The target is an RmlC-type cupin domain protein from Pseudomonadota. Its binding site spans several β-strands and their adjoining loops, where exposed backbone groups lie among nonpolar and charged side chains.

Target sequence: MIVDENMPNLADIKPEDRRVSNIRNGKFVTLISDGVEDGSVLQLNDDKPLGTGFHIYRMAAGETTVAHQHASDEEFYIIEGDIIDHDVTRYGAGDLVWLRKGTEHTSYSPNGCLIVVYLEA

Starting antibody Fv: VH: EVQLVQSGAEVKKPGESLKISCKGSGYTSKHNFIGWVRQMPGKGLEWMGIINVNYGGSRYSPSFQGQVTISADKSITTAYLQWSSLKASDTAMYYCARLGEGNAFHYWGQGTLVTVSS VL: DIVMTQTPLSSPVTLGQPASISCRSSQSLSGEFVNNGVSWLQQRPGQPPRLLIYDVSKRFSGVPDRFSGSGAGTDFTLKISRVEAEDVGVYYCMQSVGQPPTFGGGTKVEIK

Folding the sequences together gives this model.
Amino acid sequence: MIVDENMPNLADIKPEDRRVSNIRNGKFVTLISDGVEDGSVLQLNDDKPLGTGFHIYRMAAGETTVAHQHASDEEFYIIEGDIIDHDVTRYGAGDLVWLRKGTEHTSYSPNGCLIVVYLEA
Amino acid sequence: EVQLVQSGAEVKKPGESLKISCKGSGYTSKHNFIGWVRQMPGKGLEWMGIINVNYGGSRYSPSFQGQVTISADKSITTAYLQWSSLKASDTAMYYCARLGEGNAFHYWGQGTLVTVSS
Amino acid sequence: DIVMTQTPLSSPVTLGQPASISCRSSQSLSGEFVNNGVSWLQQRPGQPPRLLIYDVSKRFSGVPDRFSGSGAGTDFTLKISRVEAEDVGVYYCMQSVGQPPTFGGGTKVEIK
Repeated sequence: MIVDENMPNLADIKPEDRRVSNIRNGKFVTLISDGVEDGSVLQLNDDKPLGTGFHIYRMAAGETTVAHQHASDEEFYIIEGDIIDHDVTRYGAGDLVWLRKGTEHTSYSPNGCLIVVYLEA
Repeated sequence: EVQLVQSGAEVKKPGESLKISCKGSGYTSKHNFIGWVRQMPGKGLEWMGIINVNYGGSRYSPSFQGQVTISADKSITTAYLQWSSLKASDTAMYYCARLGEGNAFHYWGQGTLVTVSS
Repeated sequence: DIVMTQTPLSSPVTLGQPASISCRSSQSLSGEFVNNGVSWLQQRPGQPPRLLIYDVSKRFSGVPDRFSGSGAGTDFTLKISRVEAEDVGVYYCMQSVGQPPTFGGGTKVEIK
């Protein structure tokens, strides 16, 4: 066996410093916004309030979101499905979306959707 | 009972303006998405565009962008389709329909026949 | 635009016999995590369209169970298990997965 003398001498990442989940079998938890259910999320970084930072967001078919004015920019990517904002702008699979801080919207997901979201707390 | 009631048939000449209506009843919802669908004589169905009656935003099929205006009056739960200058080729039946689960049109109006002839 | 190709154009059927209508999309409509946005409409003579089936296979309220939908990918089917006189009309498939929503060209069902 030949050992490459230039191999990095890196420590293993500790179990408490790594979390991995797959959208196919991960545990989505209900998101509560203003006292009501507002879809569900798969979020690994528990240093961020639920529904902030980097997470996966899911809506069932026919669900609406709670209207909320964003204190920071919101960015998201549609993995599957669609969302129609109140102004009828539609986002579908493959769309990358940026919403400027201060925007307010409420949305409807006719087919349901699965979205990657980044929202600073 | 959900109902969409459209305004009556219209006979117009080329170049005239027209506004037809679709009044909804029998439902309450945060969103009220109403689509407009054209059916030319002896032909199939064509999606024209959609509006959220509760908020007034509209979106159009590329084929109809700039050809028609879709608007709404939330206070009477009514969507409108209008032309600033009709053409003979606008002769068709026009339906409104309410969007629901599955991106399907769950409820349809009775239709408004528009005839444009010189 | 996604093209929906519907066959046959006309389907003459003996009362009480089945009818089958096919719709093929120009690109896959199937999702792994979400419902397909495929629906079927019936338009009886002189009437507006009426929703029969949404999400490929779900019957709309009040639609008789002789109507069923199936399919995946690019191929979708509406079946009428036993055609009745009131089933005469034109049937349309519709996709709303892509934008704009598009309809098939229609299939006329008639009694022979």

Structures and outcomes alike are computed, reflecting a model's assessment of the interface rather than measured binding. Numbering is sequential along each chain; binder residues are marked heavy or light, and the rest belong to the target.

Initially, the heavy chain covers the strands around H86, V88 and Y108, while the light chain reaches R24, E80 and R90. Each round edits the parent sequence, the best design so far.

## Round 1: heavy Y55→T/E101→F

Heavy Y55 in CDR-H2 rests against H86 and T106. Heavy E101 in CDR-H3 touches A61 and hydrogen-bonds to Y108 through its backbone. The pair of edits scores far below the parent sequence and is discarded. No reliable complex is predicted. Threonine may cover too little surface, or phenylalanine may fit poorly near A61.

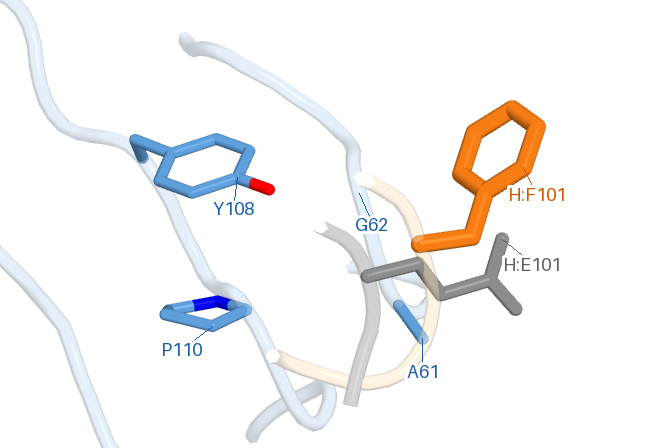
Heavy E101→F, with the old side chain gray, the new one orange, and target A61, G62, Y108 and P110 blue. The close-ups each come from a single predicted structure, whose polar contacts are dashed; the text follows the consensus of the predictions, so the two can differ.

## Round 2: heavy F33→V/S58→F

Heavy F33 in CDR-H1 lies against I84, V88 and Y108, whereas heavy S58 in CDR-H2 only grazes D87 and V88. The calculation strongly disfavors the variant and cannot place it with confidence. Valine plausibly fails to span the nonpolar patch, although the added ring at heavy 58 could also interfere.

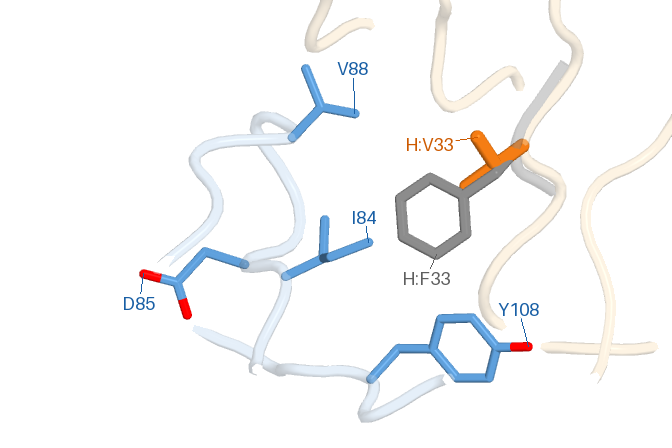
Heavy F33→V beside target I84, D85, V88 and Y108.

## Round 3: heavy S58→T/light N35→D

Both positions are peripheral, with heavy S58 near D87 and V88, and light N35 in CDR-L1 brushing A61 and N111. The result is about level with the parent sequence, which stays. Threonine remains marginal, aspartate skims only N111, and light V34 loses contact with G112 and C113. These edges appear to tolerate modest changes.

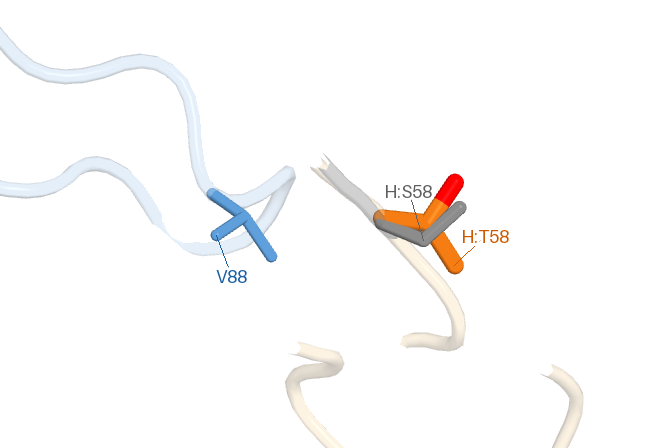
Heavy S58→T beside target V88.

## Round 4: heavy G102→R/light G31→Y

Heavy G102 in CDR-H3 shares a backbone-to-backbone hydrogen bond with P110, and light G31 in CDR-L1 scarcely reaches E80. Replacing both glycines scores far below the parent sequence. Without a dependable structure, the cause is uncertain, but CDR-H3 may need glycine's small size or conformational freedom to approach P110.

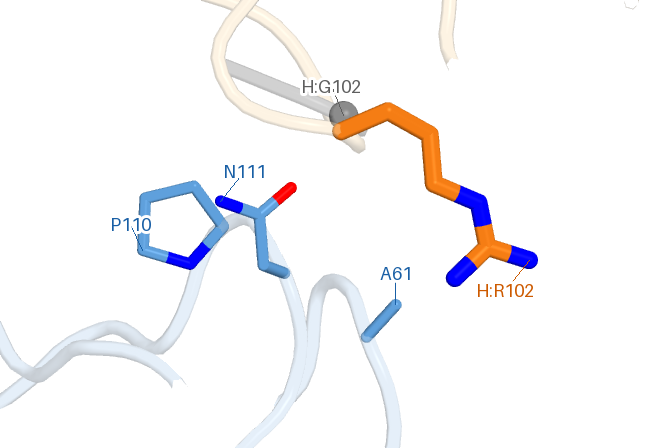
Heavy G102→R beside target A61, P110 and N111.

## Round 5: heavy I51→A/Y55→N

In CDR-H2, heavy I51 hardly meets V88, while heavy Y55 covers H86 and T106. This combination is heavily disfavored, and no trustworthy arrangement emerges. As in round 1, a small polar residue may be a poor substitute for tyrosine. Shortening the isoleucine could also undermine the loop's support.

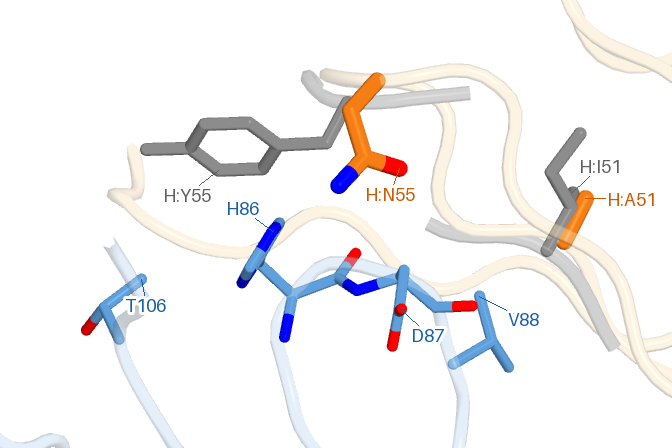
Heavy I51→A/Y55→N beside target H86, D87, V88 and T106.

## Round 6: heavy N52→Q

The side chain of heavy N52 in CDR-H2 hydrogen-bonds to the backbone of H86. This single edit scores far below the parent sequence, leaving no credible model of the complex. Glutamine offers the same amide one methylene farther out, which suggests that the position demands a precise reach.

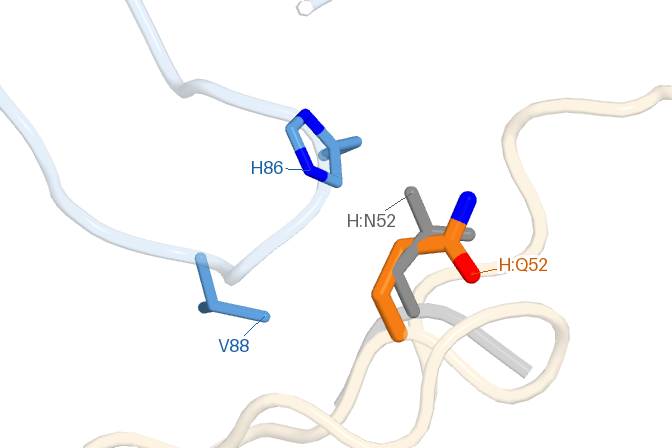
Heavy N52→Q beside target H86 and V88.

## Round 7: light N35→S

Light N35 makes only glancing contact with A61 and N111. Serine scores on a par with it and is not adopted. The new residue settles against N111, and their backbones form a hydrogen bond, but this closer contact brings no evident predicted gain.

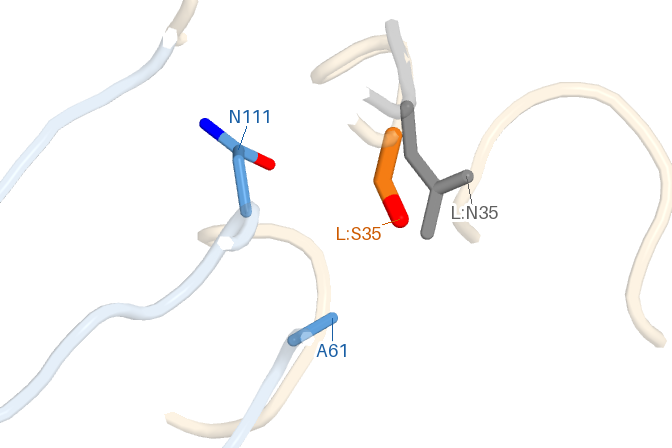
Light N35→S beside target A61 and N111.

## Round 8: light D55→I

Light D55 in CDR-L2 sits just within reach of N111. The calculation is essentially indifferent to the edit, so the parent sequence stands. Isoleucine makes no persistent target contact, and the original carboxylate probably contributes little.

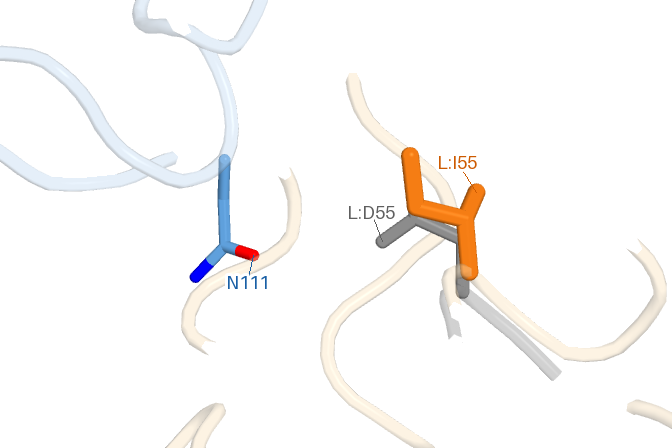
Light D55→I beside target N111.

## Round 9: light G37→L

Light G37 in CDR-L1 has only faint contact with N111. Leucine is strongly disfavored, and the binder's placement becomes uncertain. Direct contacts do not explain the loss; a bulky side chain may crowd neighboring binder residues or distort the loop.

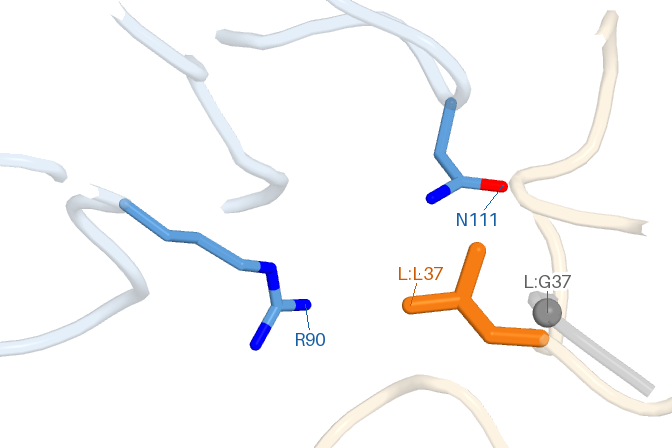
Light G37→L beside target R90 and N111.

## Round 10: light F33→M/Q99→Y

Light F33 in CDR-L1 nestles among I23, R24, E80 and L114, its backbone hydrogen-bonded to E80. Light Q99 in CDR-L3 leans on R90. Together the edits score far below the parent sequence and yield no reliable structure. Flexible methionine may replace the flat ring poorly, though tyrosine near R90 could also be responsible.

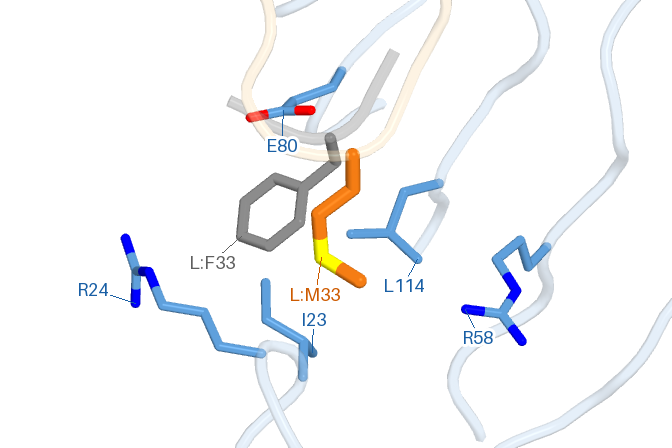
Light F33→M beside target I23, R24, R58, E80 and L114.

## Round 11: heavy N103→S

Heavy N103 in CDR-H3 hydrogen-bonds to D82 and lies against P110 and N111. The variant scores above the parent sequence and replaces it. Serine gives up that packing but hydrogen-bonds to both D82 and N111. A compact hydroxyl group, able to donate and accept, seems better suited to this polar spot.

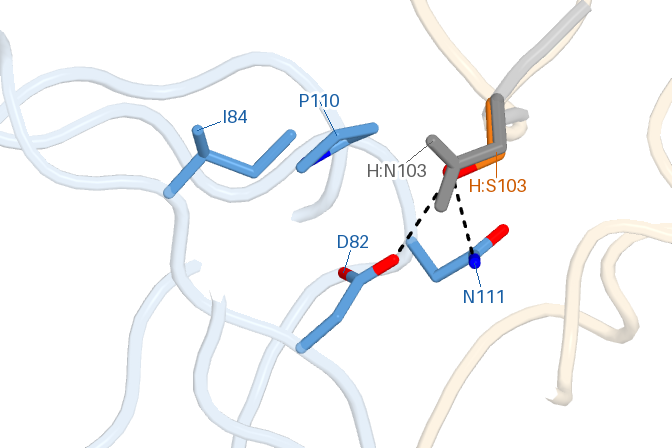
Heavy N103→S beside target D82, I84, P110 and N111.

## Round 12: heavy Y55→L/light G31→K

Heavy Y55 contacts H86 and T106, and light G31 lies at the fringe of E80. The outcome is roughly unchanged, and neither edit is carried forward. Leucine retains only H86, heavy N52 loses its packing on H86, and lysine comes to rest against E80. Leucine may preserve enough nonpolar bulk, or a gain from lysine may mask a loss.

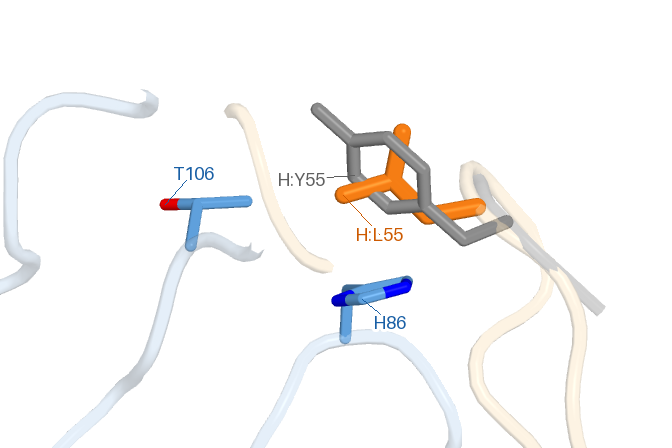
Heavy Y55→L beside target H86 and T106.

## Round 13: light G31→K/N35→S

Light G31 still only grazes E80, but in the current parent sequence light N35 already touches N111 and shares a backbone hydrogen bond with it. The calculation favors the pair, and both edits are kept. Lysine lies against E80 and serine preserves the N111 contacts, while heavy S103 loses its bonds to D82 and N111. Positive charge near E80 may help, but the credit cannot be divided, since the serine was tested alone only in an earlier parent sequence.

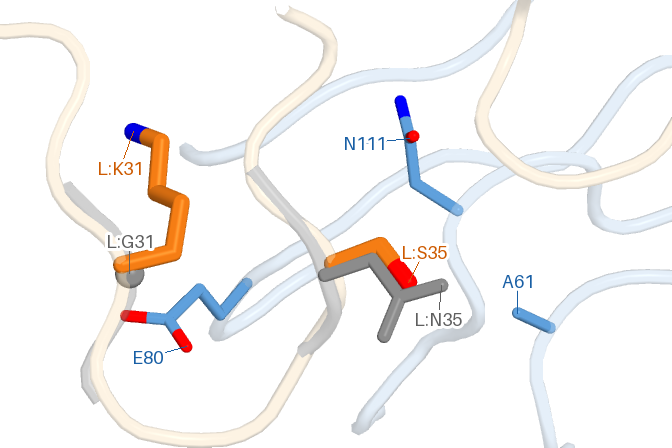
Light G31→K/N35→S beside target A61, E80 and N111.

## Round 14: light F33→L/N36→G

Light F33 contacts I23, R24, E80 and L114, while light N36, in the same loop, skims N111. The variant scores far below the parent sequence. Leucine loses R24 but keeps the other contacts, and glycine stays marginal. Heavy E101 loses a contact with G62, whereas heavy S103 regains both hydrogen bonds and touches P110. Alongside round 10, this hints that the aromatic ring matters, although glycine might also loosen the loop.

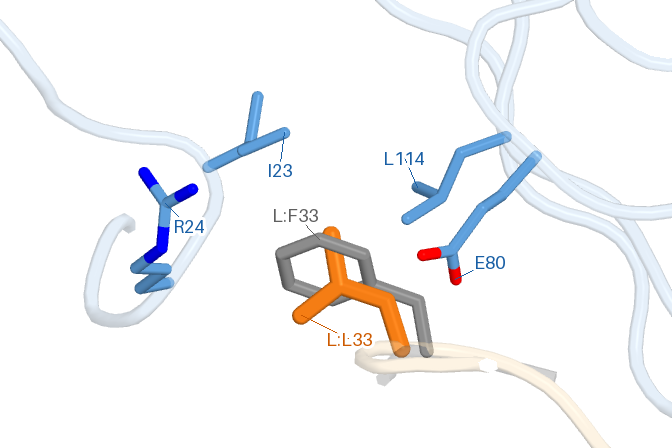
Light F33→L beside target I23, R24, E80 and L114.

## Round 15: heavy E101→R

Heavy E101 rests on A61 and G62, with its backbone bonded to Y108. Reversing its charge makes little difference to the calculation, and glutamate stays. Arginine keeps the same contacts, suggesting that the backbone and the side chain's aliphatic stem matter more than the charged tip.

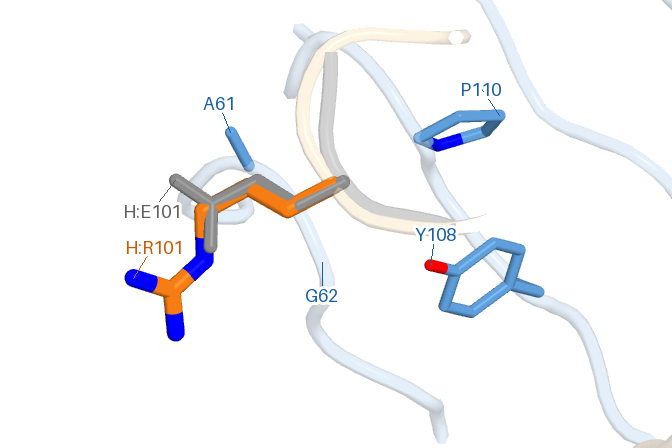
Heavy E101→R beside target A61, G62, Y108 and P110.

## Round 16: light N36→S/S96→G

Light N36 brushes N111, and light S96 in CDR-L3 has slight contact with D82, R90 and N111. These edits score above the parent sequence and are retained. Light S36 has no lasting target contact, but the backbone of light G96 hydrogen-bonds to N111, as do both the backbone and side chain of heavy S103. Smaller residues may let the loops close around N111, though neither edit is tested alone.

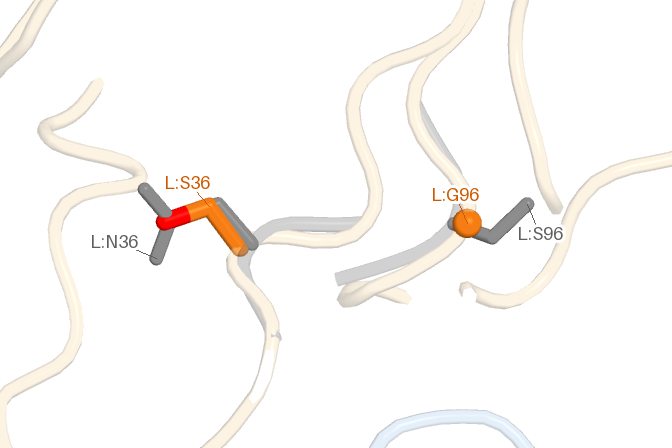
Light N36→S/S96→G, with no target residue near enough to be drawn.

## The resulting design

The best design comes from round 16 and carries heavy N103→S with light G31→K/N35→S/N36→S/S96→G. It scores far above the starting design, and its interface is predicted with confidence.

Final sequence: VH: EVQLVQSGAEVKKPGESLKISCKGSGYTSKHNFIGWVRQMPGKGLEWMGIINVNYGGSRYSPSFQGQVTISADKSITTAYLQWSSLKASDTAMYYCARLGEGSAFHYWGQGTLVTVSS VL: DIVMTQTPLSSPVTLGQPASISCRSSQSLSKEFVSSGVSWLQQRPGQPPRLLIYDVSKRFSGVPDRFSGSGAGTDFTLKISRVEAEDVGVYYCMQGVGQPPTFGGGTKVEIK

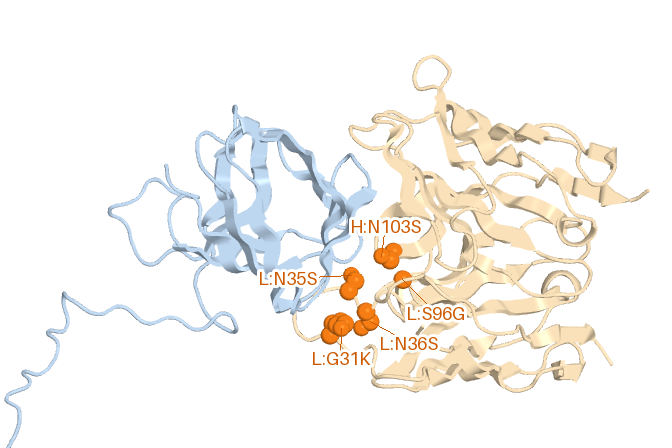
The final complex, with the target pale blue, the binder pale orange, and side chains that differ from the start as orange spheres.

## What the target asks of a binder

The predictions favor keeping aromatic rings on two patches: heavy F33 against I84, V88 and Y108, and light F33 against I23, R24, E80 and L114. Heavy 55 appears to need a sizable, largely nonpolar group beside H86. These preferences are inferred from paired edits, whereas the preference for asparagine over glutamine at heavy 52 rests on a single edit.

Several unedited residues also carry the modelled interface. Heavy H31 lies across the strands around T106, heavy K30 and R59 bond to the target backbone, light E32 forms a salt bridge with R24, and light V34 engages E80 and its neighbors.

Around P110 and N111, the calculation favors small residues that allow close hydrogen bonding: serine at heavy 103 and, in combination, serines at light 35 and 36 with glycine at light 96. Lysine at light 31, beside E80, belongs to the same favored set. The predictions argue against lengthening heavy N52, trimming either phenylalanine, or adding bulk at light G37 and probably heavy G102.